The target is the bacterial thiamine biosynthesis protein ThiS.

Target sequence: MSRGLQKRCKHVIKTLEEAAVTVTTNGKKIEVSGEISVSKLLEEAKVEMPEYVSVQLNDEMILRANFDTTLVKEGAVVEFLYYMGGGGRC

Starting minibinder sequence: PSKEEEREVNRIIYDVIQAYEDYMINEADIEKVMKVIKQELRKNGLELYSEEKLRRFLRRYLKALLRERAQ

Predicted structure:
Amino acid sequence: MSRGLQKRCKHVIKTLEEAAVTVTTNGKKIEVSGEISVSKLLEEAKVEMPEYVSVQLNDEMILRANFDTTLVKEGAVVEFLYYMGGGGRC
Amino acid sequence: PSKEEEREVNRIIYDVIQAYEDYMINEADIEKVMKVIKQELRKNGLELYSEEKLRRFLRRYLKALLRERAQ
């Protein structure tokens, strides 16, 4: 009884860690582990110059001071904007 | 422009924006920030490639600042 319950819990934990949220970034969908911060999204999306990127979440620009506290939810549309290069050229 | 130049231009723009963030209130402030950015770029042997793109970018940034301040 106890062993079967532990295996089920471990399996459920593994499944939850695998997926939860789909985010569209510059028109390309990516999957991330649950609702994550904009800071974490920059890492997940492998943004080239994360220290100089601006982020628009659902048509609203997110101030850099709020990257750590702004959560990205299922179906969110995110635009990574640079003044020069990166997002604008690729 | 080289990748290194692109990085440097973006760095300078964001450094100036962060330095002036608390003082940006209206459209006239956007033009002041643009002048500072152009000056800093010239100091590094760089130039602004599109004033229109930068002005549009700063306008979005100002809108976000004003929204946050209204809370």
């Amino acid at each position: 009884m106890s062993r079967g319950l532990q295996k089920r819990c471990k399996h459920v934990i593994k499944t939850l860690e695998e997926a939860a949220v789909t985010v569209t970034t510059n028109g390309k969908k990516i999957e991330v582990s649950g609702e994550i911060s904009v800071s974490k999204l920059l890492e997940e999306a492998k943004v080239e110059m994360p220290e100089y990127v601006s982020v628009q979440l659902n048509d609203e620009m997110i101030l850099r001071a709020n990257f750590d506290t702004t959560l990205v939810k299922e179906g969110a549309v995110v635009e990574f904007l640079y003044y020069m290069g990166g997002g604008g050229r690729c | 422009p080289s990748k290194e130049e692109e990085r440097e231009v973006n760095r300078i723009i964001y450094d100036v924006i962060q330095a002036y963030e608390d003082y940006m209130i209206n459209e006239a402030d956007i033009e002041k920030v643009m002048k500072v950015i152009k000056q800093e770029l010239r100091k590094n042997g760089l130039e602004l490639y599109s004033e229109e793109k930068l002005r549009r970018f700063l306008r979005r940034y100002l809108k976000a600042l004003l929204r946050e301040r209204a809370q």

All structures, and the effects of every mutation, are inferred from computer predictions rather than measured.

Q: Where does F57Q/Y61L/R67N stand against the starting binder in predicted binding?

A: Behind it. This step removes two aromatic rings and a positive charge from the binder's third helix. Neither version settles into a reliable position on the target, so contacts cannot explain the drop. The starting design remains the current lead.

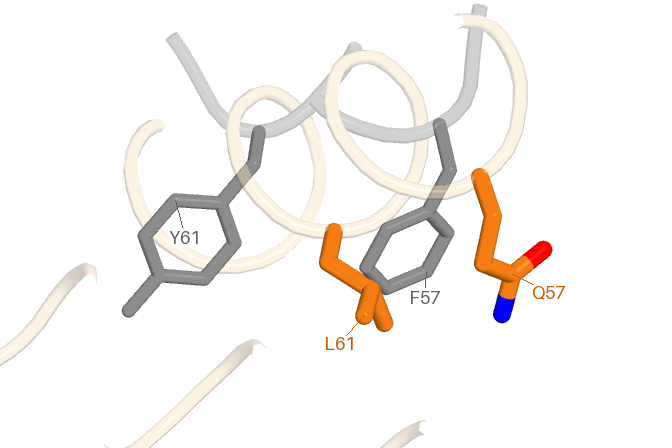
F57Q and Y61L, with the old binder overlaid on the new pose and no target residue near enough to draw; close-ups show old side chains gray, new ones orange and target residues blue. Each close-up shows one of several predicted models, with close polar atoms joined by dashes; the description keeps to bonds found in a majority of the models.

Q: Is the A64F variant predicted to bind more tightly than the current lead?

A: No, more weakly. A large ring replaces a methyl group on the third helix, but placement is uncertain both before and after, leaving the cause unknown.

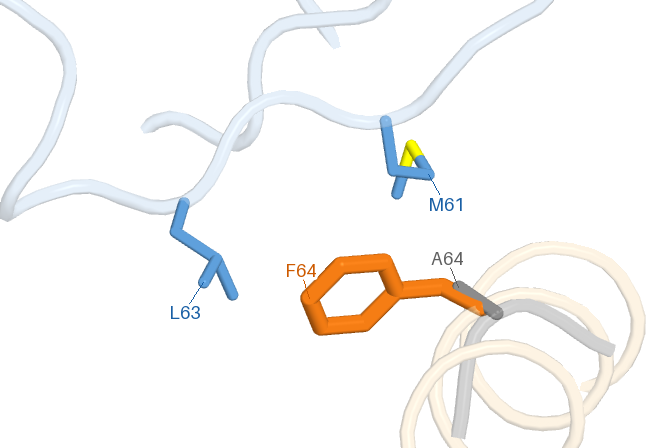
A64F near target Met61 and Leu63, with the old binder overlaid on the new pose.

Q: Is Y49K/F57T/R60L a gain, a loss or neutral for predicted binding?

A: A gain, and it becomes the current lead. The binder now has a well-defined pose. Its Lys49, in a loop, lies against the target's Met84 and Gly86. On the third helix, Thr57 meets target Tyr83 and Leu60 meets target Met61. Leucine plausibly suits a greasy methionine better than charged arginine does, though the three mutations share the credit.

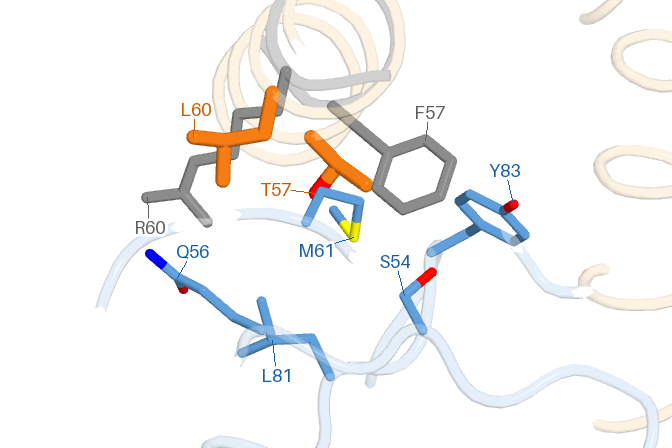
R60L and F57T with target Ser54, Gln56, Met61, Leu81 and Tyr83.

Q: How does P1E/E6P/R11G compare with the current lead in modelled binding?

A: It falls far behind, and the pose becomes unreliable. The binder's Pro1 has no lasting contact, but on the first helix its Glu6 grazes target Met49, Met84 and Gly86, and its Arg11 rests on target Tyr52. Proline and glycine both tend to destabilize helices, which may undermine this one.

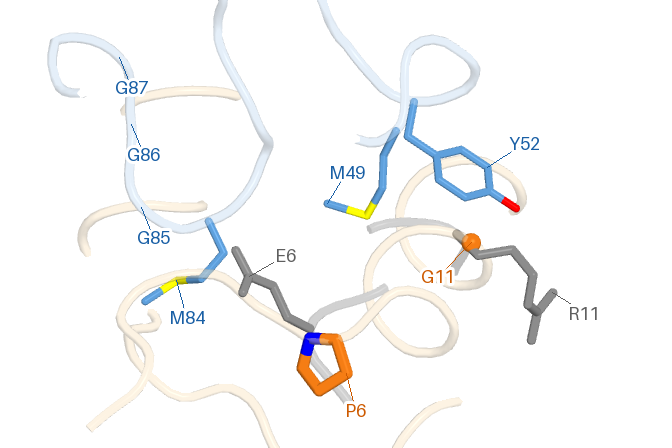
E6P and R11G beside target Met49, Tyr52 and Met84 through Gly87.

Q: Should we expect tighter binding from E47Q?

A: No, predicted binding is essentially unchanged, and the current lead stays. The binder's Glu47, on its strand, only brushes target Met84. Glutamine gives up that touch, while binder Pro1 picks up a contact with Met84. The negative charge seems dispensable.

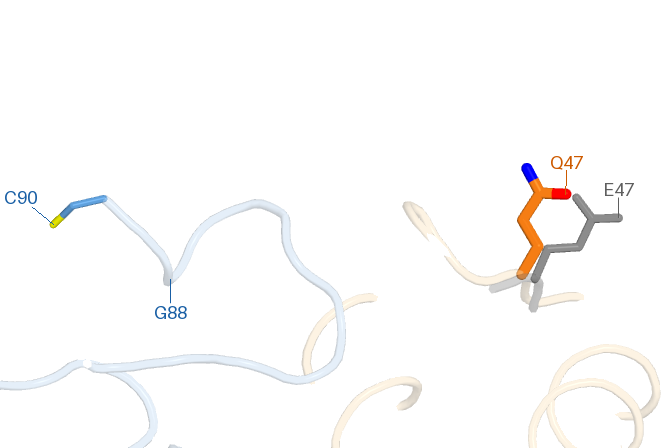
E47Q near target Gly88 and Cys90.

Q: Does the prediction make R7K/N10D a gain, a loss or neutral?

A: A loss, with no dependable pose remaining. The binder's Arg7 lies against target Met49 and Tyr52 and forms a salt bridge with Glu51. Its Asn10 touches target Tyr52 and hydrogen-bonds to the backbone of Tyr83 and Met84. Lysine keeps the charge but lacks arginine's flat, multi-donor tip, and aspartate lacks asparagine's donor group. Either could matter.

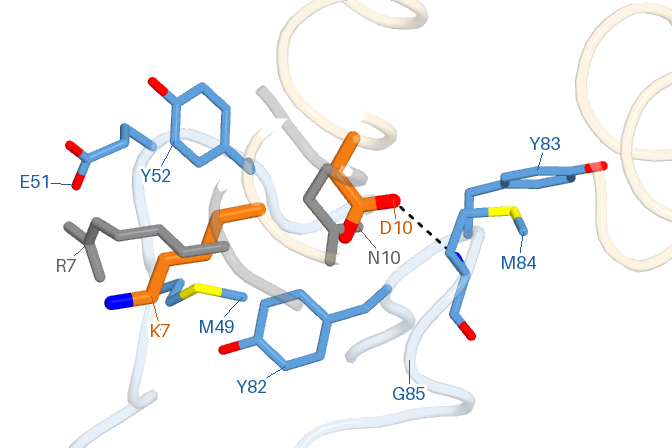
N10D and R7K among target Met49, Glu51, Tyr52 and Tyr82 through Gly85.

Q: Where does the prediction place L46Y relative to the current lead?

A: Ahead, so it is carried forward. Neither leucine nor tyrosine at this position on the binder's strand keeps a steady hold on the target, so direct contacts do not explain the gain. Tyrosine's liking for strands may help.

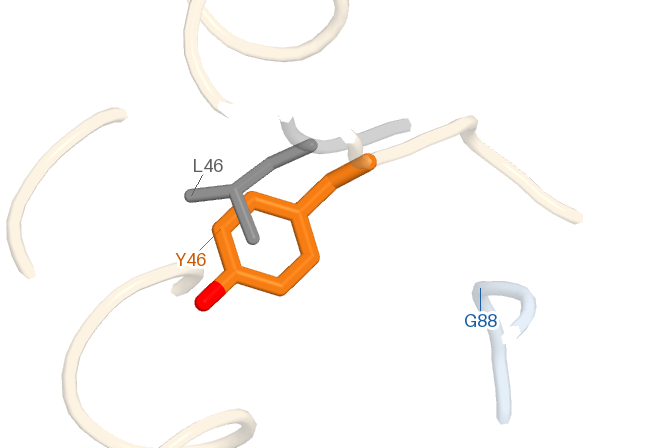
L46Y near target Gly88.

Q: Does P1S/N10D/K49D tighten predicted binding?

A: No, it weakens it. Binder position 1 stays out of contact. Asp10 still bonds to the target's backbone, now at Tyr83 through Gly85, but trades packing on Tyr52 for Met84. The binder's Lys49 hydrogen-bonds to the backbone of target Gly86 and lies along Gly86 and Gly87, whereas Asp49 merely skims Tyr83 and Met84. Binder Arg7 also leaves target Tyr52 and switches its salt bridge from Glu51 to Glu48. The added negative charges may unsettle the fit beside this acidic patch.

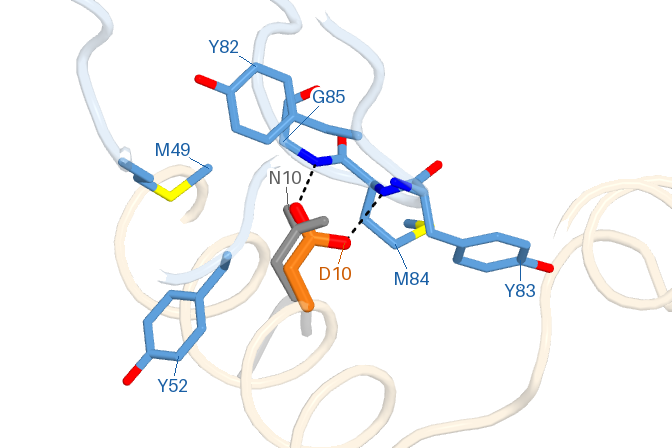
N10D with target Met49, Tyr52 and Tyr82 through Gly85.

Q: Gain, loss or neutral: what is the forecast for I17K/L48Q/A64F?

A: A large loss, and the pose is no longer trustworthy. In the current lead, Ile17 packs against target Tyr83, Leu48 lightly touches target Met84, and Ala64 nestles against target Met61 and Leu63. Two hydrophobic side chains turn polar and a small one turns bulky. Crowding by Phe64 would fit its earlier setback, although that comparison lacks a reliable structure.

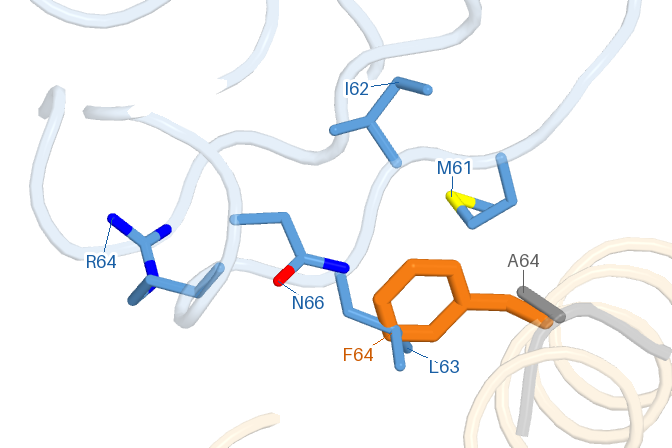
A64F by target Met61 through Arg64 and Asn66, with the variant overlaid on the earlier design's pose.

Q: Where does R7Y/R11L/L60Y stand in computed binding?

A: Far behind the current lead, with no clear docking position. The binder gives up both arginines that rest on target Tyr52, and Tyr7 cannot form a salt bridge with target Glu51. A larger ring also replaces the leucine facing target Met61. These effects cannot be separated.

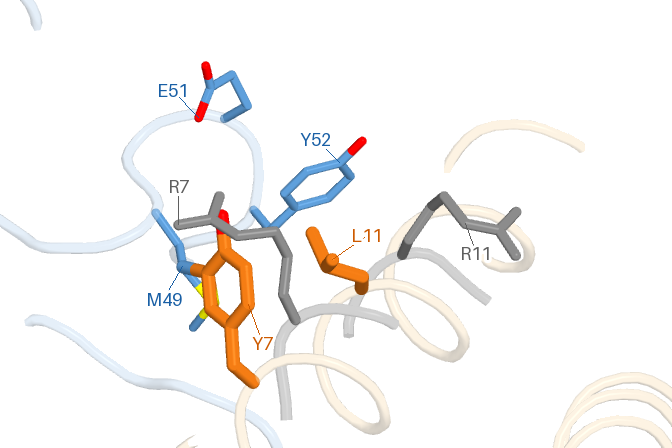
R7Y and R11L beside target Met49, Glu51 and Tyr52.

Q: Is R67K expected to bind more tightly than the current lead?

A: No, about equally, and it is not kept. Lysine preserves the salt bridge from the binder's third helix to target Glu60, suggesting that either positive side chain serves. Elsewhere, binder Lys49 stops packing against target Gly86, at no evident cost.

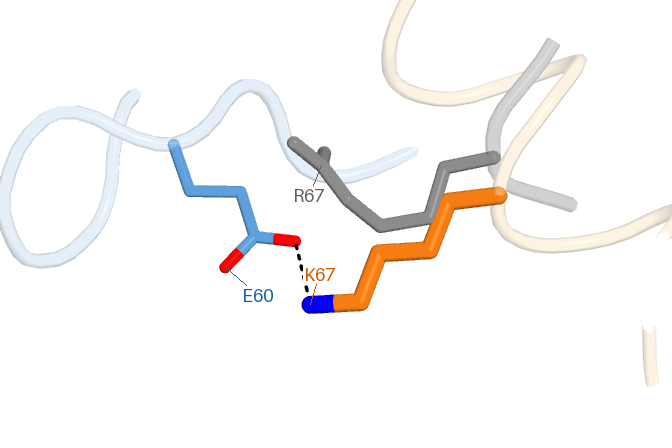
R67K with target Glu60.

Q: How would you label R7I/R11P/L65A for predicted binding: gain, loss or neutral?

A: A large loss, with the binder's placement now uncertain. Ile7 cannot pair with target Glu51, and Pro11 puts a helix breaker where arginine meets target Tyr52. Ala65 shortens a third-helix leucine that reaches target Leu63. Both contact helices may suffer.

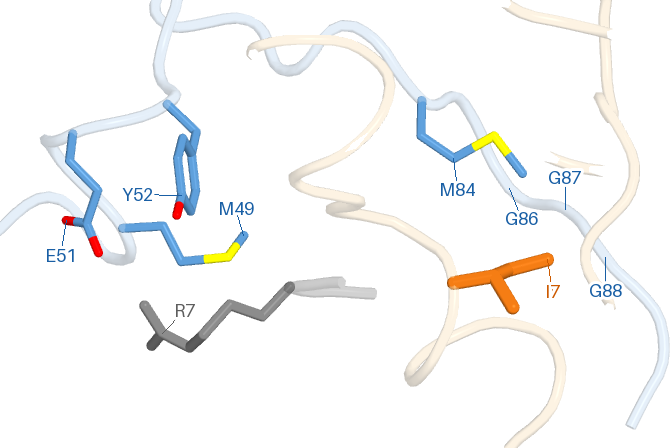
R7I near target Met49, Glu51, Tyr52, Met84 and Gly86 through Gly88, with the variant overlaid on the earlier design's pose.

Q: How does Y14G/E47L rank against the current lead in the prediction?

A: Behind it. The binder's Tyr14 lies against target Tyr52 and Arg64, while glycine only grazes Tyr83. Binder Arg7 loses target Tyr52 too. Leu47 goes beyond glutamate's faint contacts, touching target Cys90 and making a backbone hydrogen bond with Gly88, yet the pair still loses ground. Glycine may loosen the first helix.

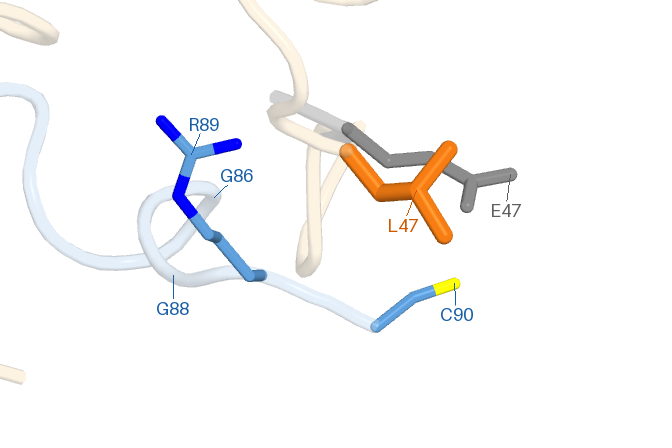
E47L with target Gly86, Gly88, Arg89 and Cys90.

Q: Does the N10R variant bind more tightly in the model?

A: No, predicted binding is weaker. Arginine spreads across target Met49, Tyr52 and Tyr82 but forfeits asparagine's hydrogen bonds to the backbone of Tyr83 and Met84. This single mutation suggests that a short, well-placed polar group is worth more here than broader packing.

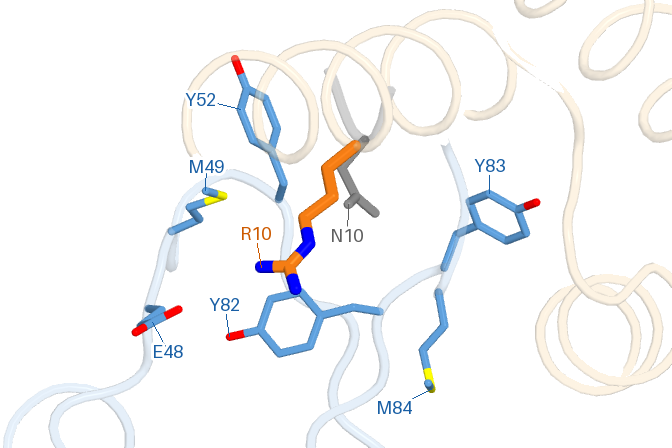
N10R among target Glu48, Met49, Tyr52 and Tyr82 through Met84.

Q: Is I17V computed to be a gain, a loss or neutral?

A: Neutral, so the current lead stands. Valine, one carbon smaller, still reaches target Tyr83 from the first helix, and binder Tyr14 now touches that ring too. Either branched hydrophobic residue appears adequate.

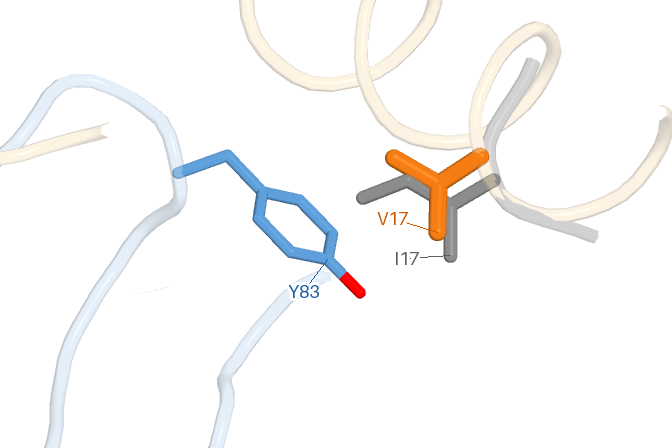
I17V against target Tyr83.

Q: Where does E5M/Y14A sit relative to the current lead in predicted binding?

A: Level with it, and it is not adopted. Binder position 5 has no persistent contact either way. Ala14 keeps target Tyr52 but loses Arg64. The binder's Tyr61 gains a hydrogen bond to target Ser54, while its Asn10 and Lys49 stop packing on target Tyr52 and Gly86, respectively. The ring at 14 thus seems optional, and the Y14G/E47L setback may reflect glycine's flexibility or the accompanying leucine.

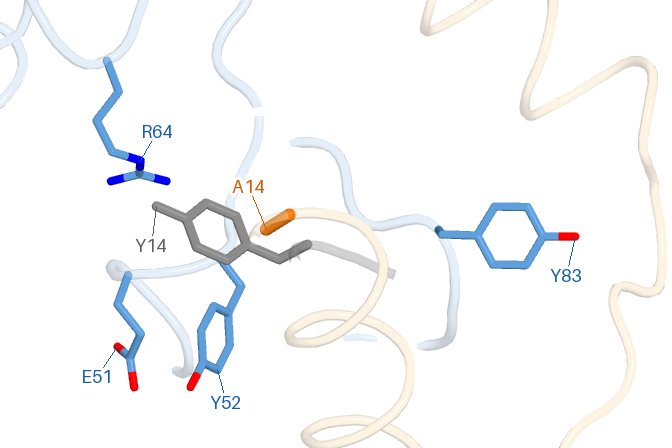
Y14A with target Glu51, Tyr52, Arg64 and Tyr83.

Q: Is tighter binding predicted for V9T?

A: Yes, and it becomes the current lead. Threonine has valine's shape, with a hydroxyl replacing one methyl, and both sit against target Met84 from the first helix. Binder Lys49 loses its packing on target Gly86 and no new bond appears, so the contacts leave the gain unexplained.

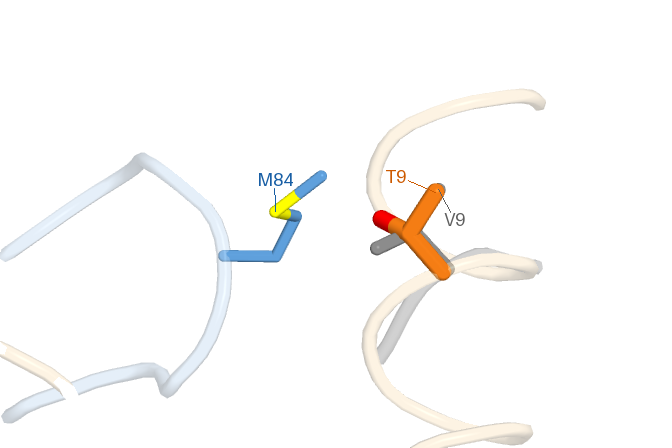
V9T beside target Met84.

Q: Does R11L/I17M count as a predicted gain, a loss or neutral?

A: A large loss, leaving no credible pose. Leucine replaces the binder arginine on target Tyr52, removing a positive charge that can interact favorably with an aromatic ring. Flexible methionine replaces the branched isoleucine on target Tyr83. Every variant lacking Arg11 fares badly, though each carries other mutations.

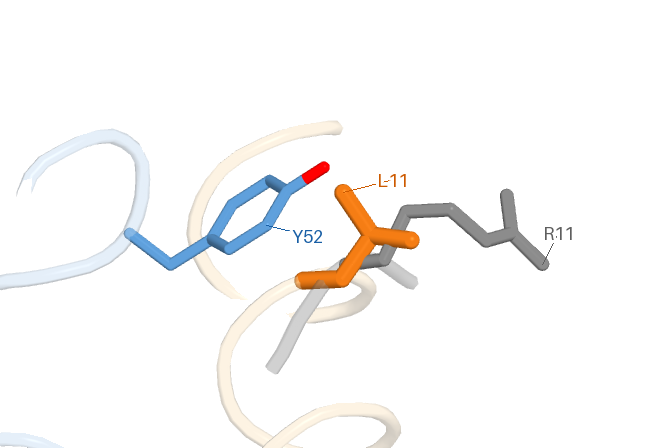
R11L next to target Tyr52.

Q: Where does I13V/E21L stand against the current lead in modelled binding?

A: Far ahead, and both first-helix mutations are kept. The binder's Ile13 touches target Tyr83 and Met84, but Val13 touches only Tyr83. Leu21 just reaches target Leu63, where glutamate has no stable contact. Binder Thr9 moves from target Met84 to Gly85, hydrogen-bonding to its backbone. Binder Glu6 packs on target Met84 in place of bonding to Gly86, and binder Lys3 loses its salt bridge to target Glu48. The smaller valine may let the target's tail settle better, but neither mutation is tested alone.

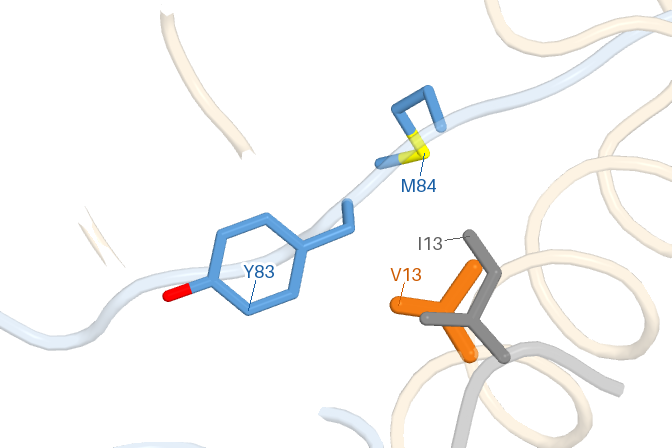
I13V with target Tyr83 and Met84.

Q: Which design is best overall?

A: The one carrying V9T/I13V/E21L/L46Y/Y49K/F57T/R60L. It has a well-defined modelled interface and is predicted to bind far better than the start.

Final sequence: PSKEEERETNRIVYDVIQAYLDYMINEADIEKVMKVIKQELRKNGYELKSEEKLRRTLRLYLKALLRERAQ

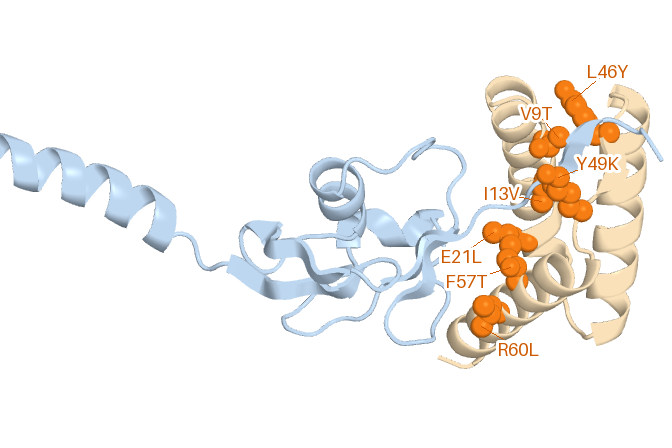
The final complex, with the target pale blue, the binder pale orange and side chains that differ from the start as orange spheres.

Q: What does this target want from a binder?

A: The predictions favor a binder that surrounds the target's Tyr83 and follows its glycine-rich tail. Binder Val13, Lys53, Leu54 and Thr57 pack around that ring, with Thr57 also hydrogen-bonding to it. Binder Gly45, Glu47 and Lys49 pair backbone to backbone with target Gly88, Gly86 and Met84, while Tyr46 lies against Gly86.

On the binder's first helix, they favor short polar residues, Thr9 and Asn10, that bond to the target's backbone. Arg7 pairs with target Glu51, and Arg11 rests on target Tyr52. Binder position 17 accepts isoleucine or valine, and 14 tolerates alanine.

On the third helix, they favor hydrophobic Leu60, Tyr61, Leu65 and a small Ala64 over the target's Met61 and Leu63, with a positive residue at binder position 67 for target Glu60.

The predictions disfavor arginine at binder position 10 and phenylalanine at 64. Judging only from combined mutations, they also argue against replacing Arg7 or Arg11, placing aspartate at 10 or 49, making 17 or 48 polar, and putting proline or glycine into the first helix.